# A minibinder for a winged helix DNA-binding protein

The target is a winged helix DNA-binding protein from Sphingomonadaceae.

Target sequence: MDSKYYKHWHLATNELEYKVTELEWSIIRCHEAFSRWLEAASAIVVEGDLKISEYLILQVIGMLDRPRNGVTIARMLNRDDVANVQYSLRKLESYNLITKIKENGSKVHAFEVSEKGKKACDEFSVIRRELLIEGIKGLESLNEKLGGATQFLSFLTGVYEEVSRSSASLSHNSTKLP

Starting binder sequence: SDKKVSPKDQKRVIKLALKAIGRSDAKALQKALSEIRGDKEALRELLKETKKQNERSGGKSLLAKIVIVALSRRLSQ

Predicted structure:
Amino acid sequence: MDSKYYKHWHLATNELEYKVTELEWSIIRCHEAFSRWLEAASAIVVEGDLKISEYLILQVIGMLDRPRNGVTIARMLNRDDVANVQYSLRKLESYNLITKIKENGSKVHAFEVSEKGKKACDEFSVIRRELLIEGIKGLESLNEKLGGATQFLSFLTGVYEEVSRSSASLSHNSTKLP
Amino acid sequence: SDKKVSPKDQKRVIKLALKAIGRSDAKALQKALSEIRGDKEALRELLKETKKQNERSGGKSLLAKIVIVALSRRLSQ
């Protein structure tokens, strides 16, 4: 039985370009699996119809050591669409998952997880431990591999951000044309 | 508060939840759960039926696994 290939996915002309292309494809596929996991878990632990992005905001707030405002929360998520993050915060508040807190002498609000929100975050932690963590904790060198992957993903994030800010072209032939 | 689901509505909602689990339909499952979340008897029946369905399907459903973990914990308290 013959299998079909997508020969044209690889636009690479050399080994480096090929490796970058394969990595980018892997990021796309991993994101889809991660998103399905989050959607399934949020459906159980949250009483309201939340987008995955809104559920992630709840989780970030649940991890914080103190209340933070919407700009800070957006920055922690690497989001530059602050207005959409603030809209999501209002939705989470309307579901009683987070609580708005007044800062001293300021009209800028901070947010913290409510009792209901904490319960949802704690329940997610139990589900994640039993279904994800238990399944992988026995794999050798996993801690080192996770650390290395985290550092490399942080580096790669910076690379894409630099490309977005820069129009500079790298040319190795510039020394030949005086 | 006192929340009670009729036996007929309980059967209907549990069927909807099990169908949602079988289809991997997280939103349909969430909707079904919202109708019985305050009724421990209904949740115990859903947990029981979810375990049976998951065993018959070979234990591969993510939604079934999540329901089993979550309800087992909620009902043990």

All structures and outcomes here are computed predictions about the interface, not measurements.

## Around the target's V46–D49 loop and E123

Q: Trial 1 makes binder edits Q30->S and R74->S. Q30 touches target A43 and hydrogen-bonds to the V46 and G48 backbone, while R74 bonds to target I44's backbone and forms a salt bridge with E123. Do the edits improve predicted complementarity?

A: No, predicted binding worsens greatly, so the starting design remains the template, the best design so far. S30 keeps only the contact with target A43, and S74 has no lasting partner. Serine is probably too short for these polar links, though either edit could dominate the loss.

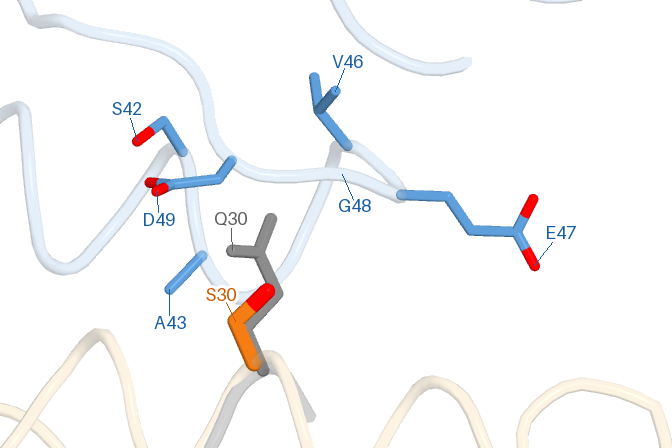
Binder Q30->S near target A43 and V46–D49, with the old side chain gray, the new one orange and target residues blue. In every panel, a dashed line is a polar contact in that particular model; the description keeps to bonds found in a majority of the models.

Q: Trial 2 makes binder edits Q53->L and R73->Y. Q53 has no stable target contact, and R73 rests against target V126. Is this variant predicted to lose affinity?

A: No, it gains predicted affinity and becomes the template. Y73 meets target E123 as well as V126, while L53 still has no partner. Binder V69, A70 and R74 gain packing, though A26 leaves target E39. The aromatic ring may seat helix 4 better, but neither edit is tested alone.

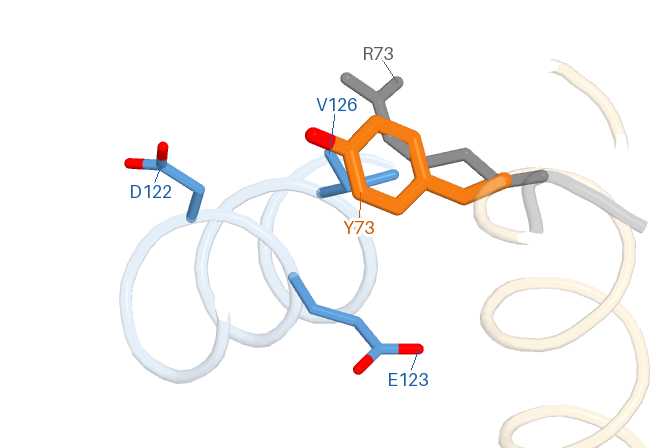
Binder R73->Y beside target D122, E123 and V126.

Q: Trial 3 makes binder edits R37->H and L62->H. R37 forms a salt bridge with target E47, and L62 touches target W37 and A40. How is the predicted thermodynamic favourability of binding affected?

A: It goes down, and the template stands. H37 touches and hydrogen-bonds to target E47 without a salt bridge, and H62 makes no steady contact. Losing either the charge pair or the hydrophobic packing could account for the drop.

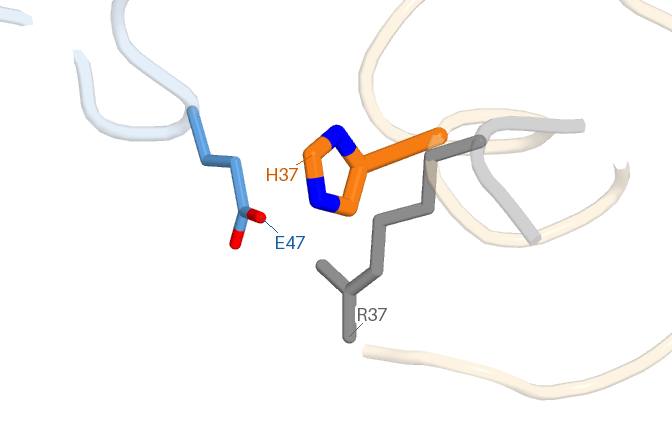
Binder R37->H beside target E47.

Q: Trial 4 makes binder edits I66->F and Y73->F. I66 nestles among target W37, A40, A41, I44, I127 and L131, and Y73 lies against target E123 and V126. Does modelled complementarity improve?

A: No, predicted binding is far weaker, and both edits are dropped. The new rings keep the same partners, but packing is lost between binder L62 and target A40, and between binder R74 and target E123. F66 may be too bulky for its site, or the tyrosine hydroxyl may matter.

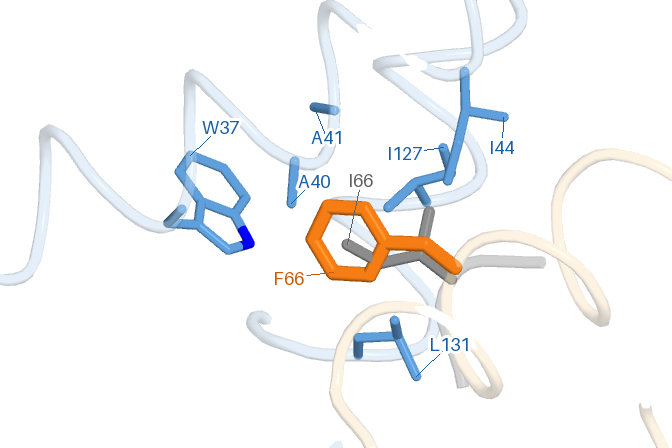
Binder I66->F among target W37, A40, A41, I44, I127 and L131.

Q: Trial 5 makes binder edits Q30->N and K40->R. Q30 touches target A43 and bonds to the V46 and G48 backbone, whereas K40 has no lasting partner. Does the variant lose predicted affinity?

A: No, predicted affinity is about the same, and the template is unchanged. N30 keeps glutamine's contacts and adds a bond to target A43's backbone, while R40 remains unengaged. The shorter amide appears to suit this loop too.

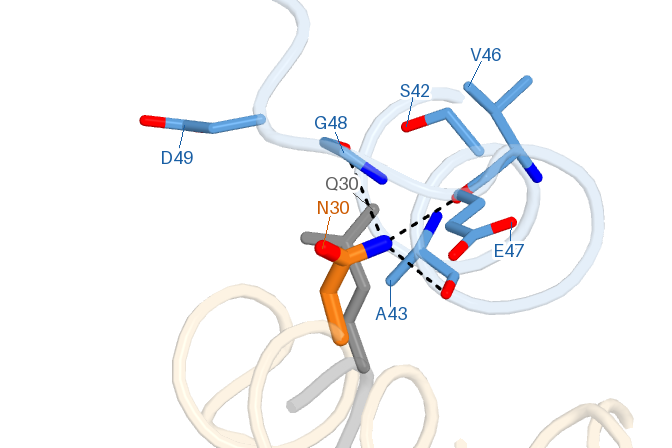
Binder Q30->N near target S42, A43 and V46–D49.

## The target's acidic side chains and their neighbours

Q: Trial 6 makes binder edits R37->L and Y73->D. R37 pairs with the charge of target E47, and Y73 covers target E123 and V126. What happens to the computed favourability of binding?

A: It falls sharply, and neither edit is kept. L37 touches target E47 but cannot form a salt bridge, and D73 touches only target V126. Removing a positive charge and adding a negative one probably both suit this acidic surface poorly.

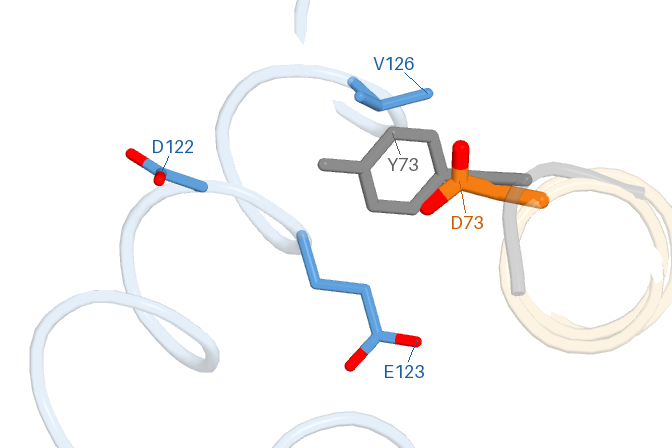
Binder Y73->D beside target D122, E123 and V126.

Q: Trial 7 makes binder edits L63->R and R74->Q. L63 touches target A40, while R74 bonds to target I44's backbone and forms a salt bridge with E123. Do they improve the predicted fit?

A: No, modelled binding worsens greatly, and the template stays. Q74 touches and hydrogen-bonds to target E123 but loses the salt bridge and backbone bond. R63 still meets target A40, although binder L62 loses its packing. The cost may come from weaker links at 74, a charge beside a hydrophobic patch, or both.

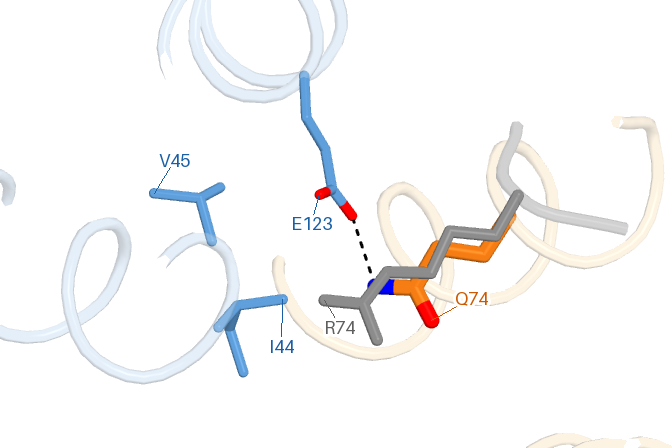
Binder R74->Q near target I44, V45 and E123.

Q: Trial 8 makes binder edits R37->K and Y73->D. R37 has its salt bridge to target E47, and Y73 rests on target E123 and V126. Is the variant expected to lose affinity?

A: Yes, predicted affinity is lost, and the edits are discarded. K37 preserves the salt bridge, while D73 touches target V126 and sits near E123, which probably repels it. The loss is smaller than in trial 6, which differs only in having leucine at binder position 37, so a positive charge there seems to help.

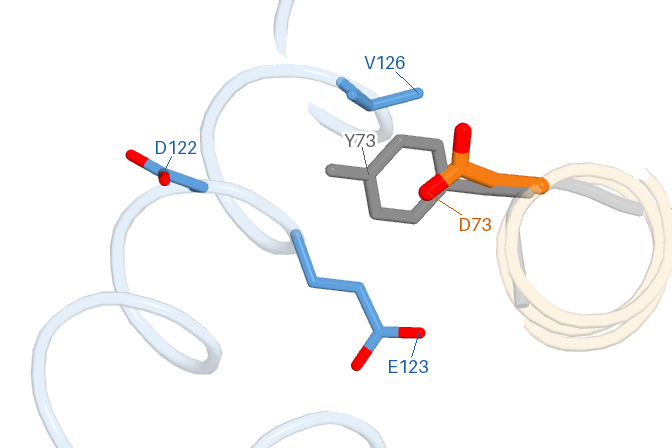
Binder Y73->D with target D122, E123 and V126.

Q: Trial 9 makes binder edits Q30->Y and K65->M. Q30 contacts target A43 and the V46 and G48 backbone, and K65 leans on target L131. How does the predicted favourability of binding respond?

A: It drops steeply, so the template holds. Y30 touches target A43, G48 and D49, bonding to the G48 and D49 backbone but no longer to V46. M65 still meets target L131. The large ring may sit awkwardly against the loop, although losing lysine's charge could also contribute.

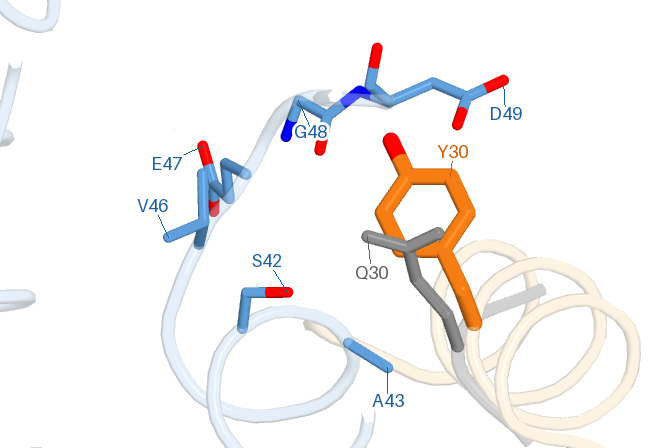
Binder Q30->Y near target A43 and V46–D49.

## Along the binder's helix 4

Q: Trial 10 makes binder edits L63->F and Y73->K. L63 touches target A40, and Y73 touches target E123 and V126. Does predicted complementarity improve?

A: No, computed binding is much worse, and neither edit survives. F63 stays on target A40, but K73 finds no stable partner, and binder L29 loses target I44. A positive charge apparently cannot replace the ring's packing, though extra bulk at 63 may share the blame.

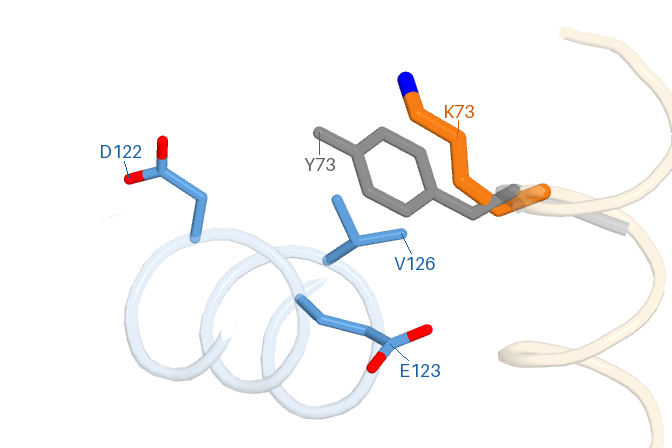
Binder Y73->K beside target D122, E123 and V126.

Q: Trial 11 makes binder edits A26->V and A70->S. A26 only grazes target E39, A40 and A43, while A70 sits against target E123 and I127. Does this variant lose modelled affinity?

A: No, predicted affinity is roughly preserved, and the template is retained. V26 now rests on target A40, and S70 trades alanine's packing for a hydrogen bond to target E123. These modest changes may each be tolerated, or may offset one another.

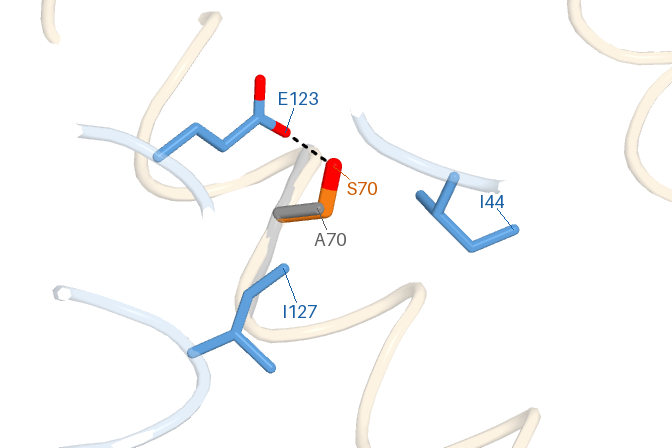
Binder A70->S among target I44, E123 and I127.

Q: Trial 12 makes binder edits A70->V and R74->Y. A70 touches target E123 and I127, and R74 links target I44's backbone with E123. How is the computed favourability of binding affected?

A: It goes far down, and the edits are set aside. V70 touches target I44 and I127. Y74 meets target K119 and loses all of arginine's links, while binder I66 loses target A41 and L131. As with serine and glutamine at 74, the missing salt bridge and backbone bond are a plausible cause, but V70 may add to it.

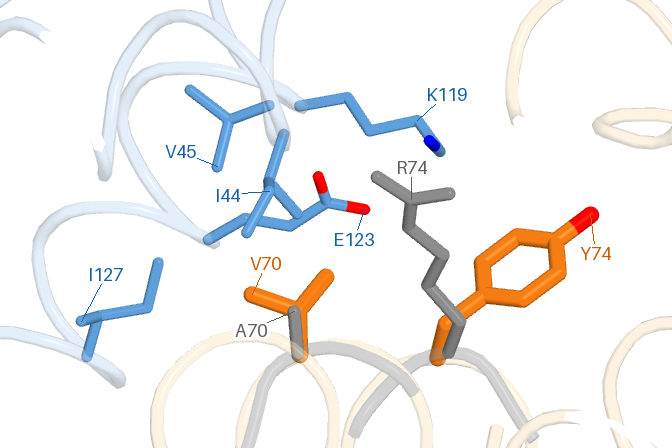
Binder A70->V and R74->Y near target I44, V45, K119, E123 and I127.

Q: Trial 13 makes binder edits L63->K and A70->V. L63 lies on target A40, and A70 on target E123 and I127. Do the edits improve the modelled fit?

A: No, predicted binding worsens, leaving the template in place. K63 keeps target A40, and V70 again meets target I44 and I127. Binder L62 loses target A40, and binder I66 loses target W37. Either the new charge or valine's branching may disturb the surrounding packing.

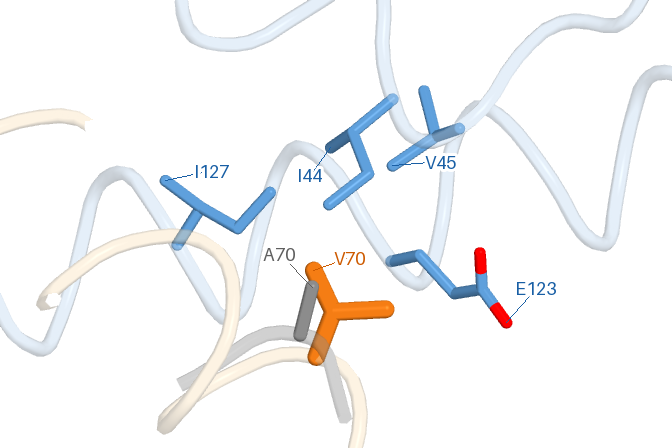
Binder A70->V near target I44, V45, E123 and I127.

## The target's loop and the neighbouring helices

Q: Trial 14 makes binder edits Q30->N and V67->L. Q30 touches target A43 and bonds to the V46 and G48 backbone, while V67 scarcely reaches target I44. Is the variant predicted to lose affinity?

A: No, it gains predicted affinity and becomes the template. N30 adds a bond to target A43's backbone, L67 settles against target I44, and binder A26 regains target E39. Since Q30->N made little difference alongside K40->R, leucine's longer reach is the likelier source of the gain, though it is not tested alone.

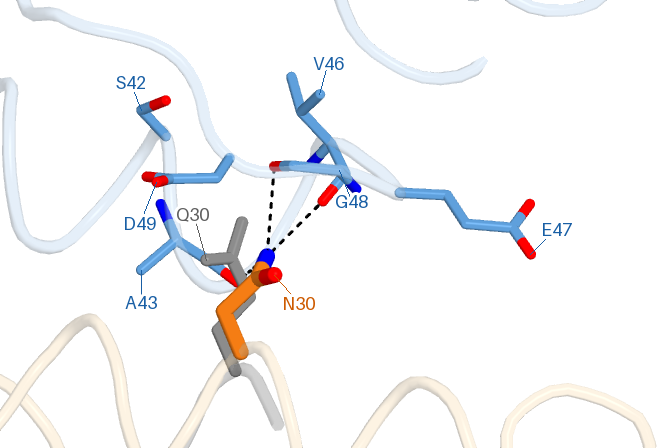
Binder Q30->N beside target S42, A43 and V46–D49.

Q: Trial 15 makes binder edits N30->F and L62->F. N30 bonds to the backbone of target A43, V46 and G48, and L62 touches target W37 and A40. What happens to the predicted favourability of binding?

A: It falls a long way, and the template stays. F30 lies against target A43, G48 and D49 without hydrogen bonds. F62 keeps leucine's partners, while binder I66 loses target A41. Packing probably cannot replace the amide's bonds, although bulk at 62 may also hurt.

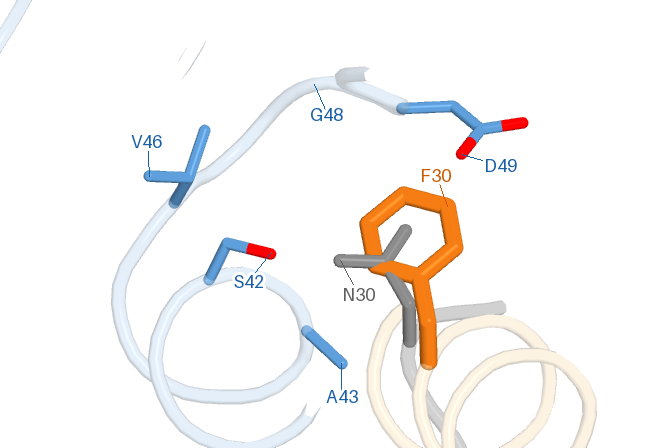
Binder N30->F near target S42, A43, V46, G48 and D49.

Q: Trial 16 makes binder edits K27->R and N30->D. K27 just brushes target D49, and N30 bonds to the backbone of target A43, V46 and G48. Does computed complementarity improve?

A: No, predicted binding is far worse, and neither edit is kept. The variant cannot be placed reliably on the target, so its contacts offer no explanation. One possibility is that aspartate, which lacks the amide's hydrogen-bond donor, is unwelcome beside an acidic loop.

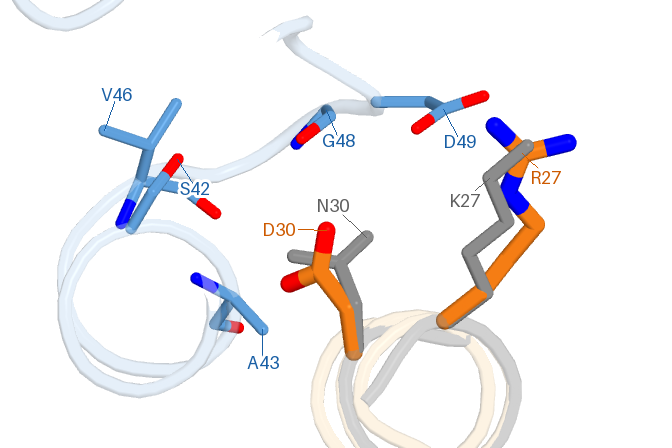
Binder N30->D and K27->R, laid onto the template's pose, near target A43, V46, G48 and D49.

Q: Trial 17 makes binder edits V69->G and Y73->T. V69 contacts target V126, I127, E130 and L131, and Y73 contacts target E123 and V126. Does the variant lose predicted affinity?

A: Yes, the predicted loss is large, and the edits are dropped. G69 only skims target I127 and E130, and T73 hardly reaches target V126. Shrinking both side chains probably strips away too much packing along this target helix.

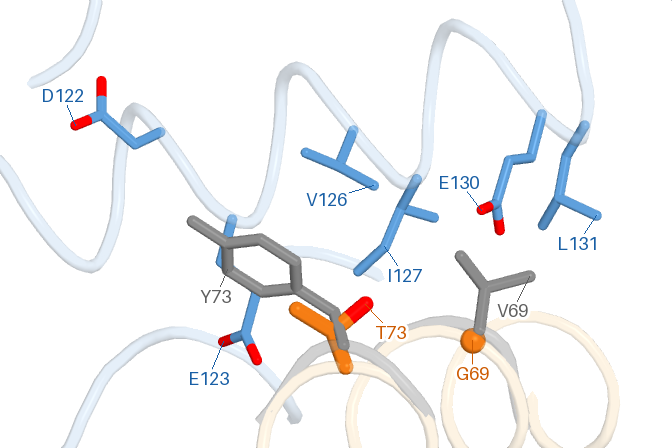
Binder V69->G and Y73->T facing target E123, V126, I127, E130 and L131.

Q: Trial 18 makes binder edits N30->Q and V69->Y. N30 bonds to the backbone of target A43, V46 and G48, and V69 touches target V126, I127, E130 and L131. How is the modelled favourability of binding affected?

A: It goes down, and the template stands. Q30 loses the bond to target A43, and Y69 keeps only target E130 and L131. Because the two amides fared similarly in trial 5, a poor fit of tyrosine at 69 is the likelier cause.

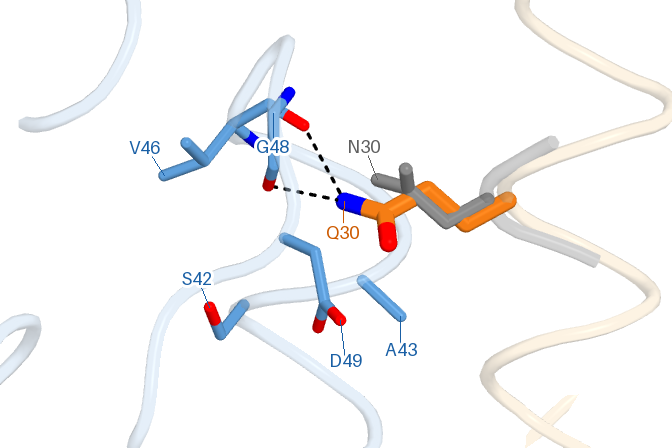
Binder N30->Q near target S42, A43, V46, G48 and D49.

## The whole interface

The best design overall comes from trial 14 and carries Q30->N, Q53->L, V67->L and R73->Y. It is predicted to bind better than the starting design, with a confidently modelled interface.

Final binder sequence: SDKKVSPKDQKRVIKLALKAIGRSDAKALNKALSEIRGDKEALRELLKETKKLNERSGGKSLLAKILIVALSYRLSQ

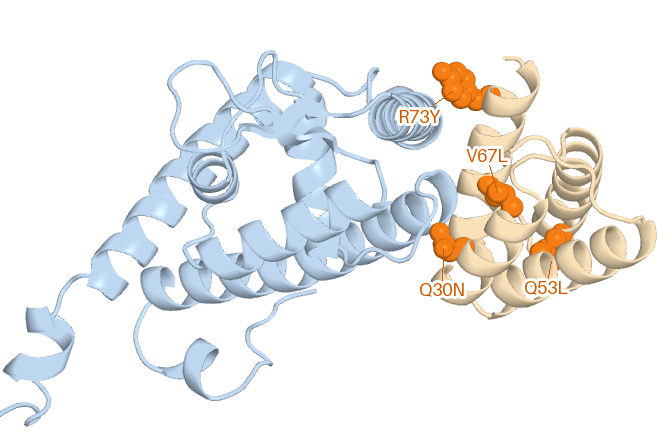
The final complex, with the target pale blue, the binder pale orange and side chains that differ from the start as orange spheres.

Since the edits came in pairs, preferences at single positions are mostly inferences. The predictions favour a binder whose helix 4 presents aliphatic side chains to target W37, A40, I44, I127 and L131. That means leucine at binder positions 62, 63 and 67, isoleucine at 66, valine at 69 and a small residue at 70.

Around this patch, they favour an amide at binder position 30 to bond with the target loop's backbone, and arginine at 74 to link target I44's backbone with E123. Tyrosine at binder position 73 suits target E123 and V126. A positive residue at binder position 37 appears useful near target E47, although the final model shows only packing there.

The predictions argue against aromatic or charged replacements for the binder's central aliphatic residues, glycine at 69, a ring, serine or acid at 30, an acid or short side chain at 73, and giving up arginine at 74.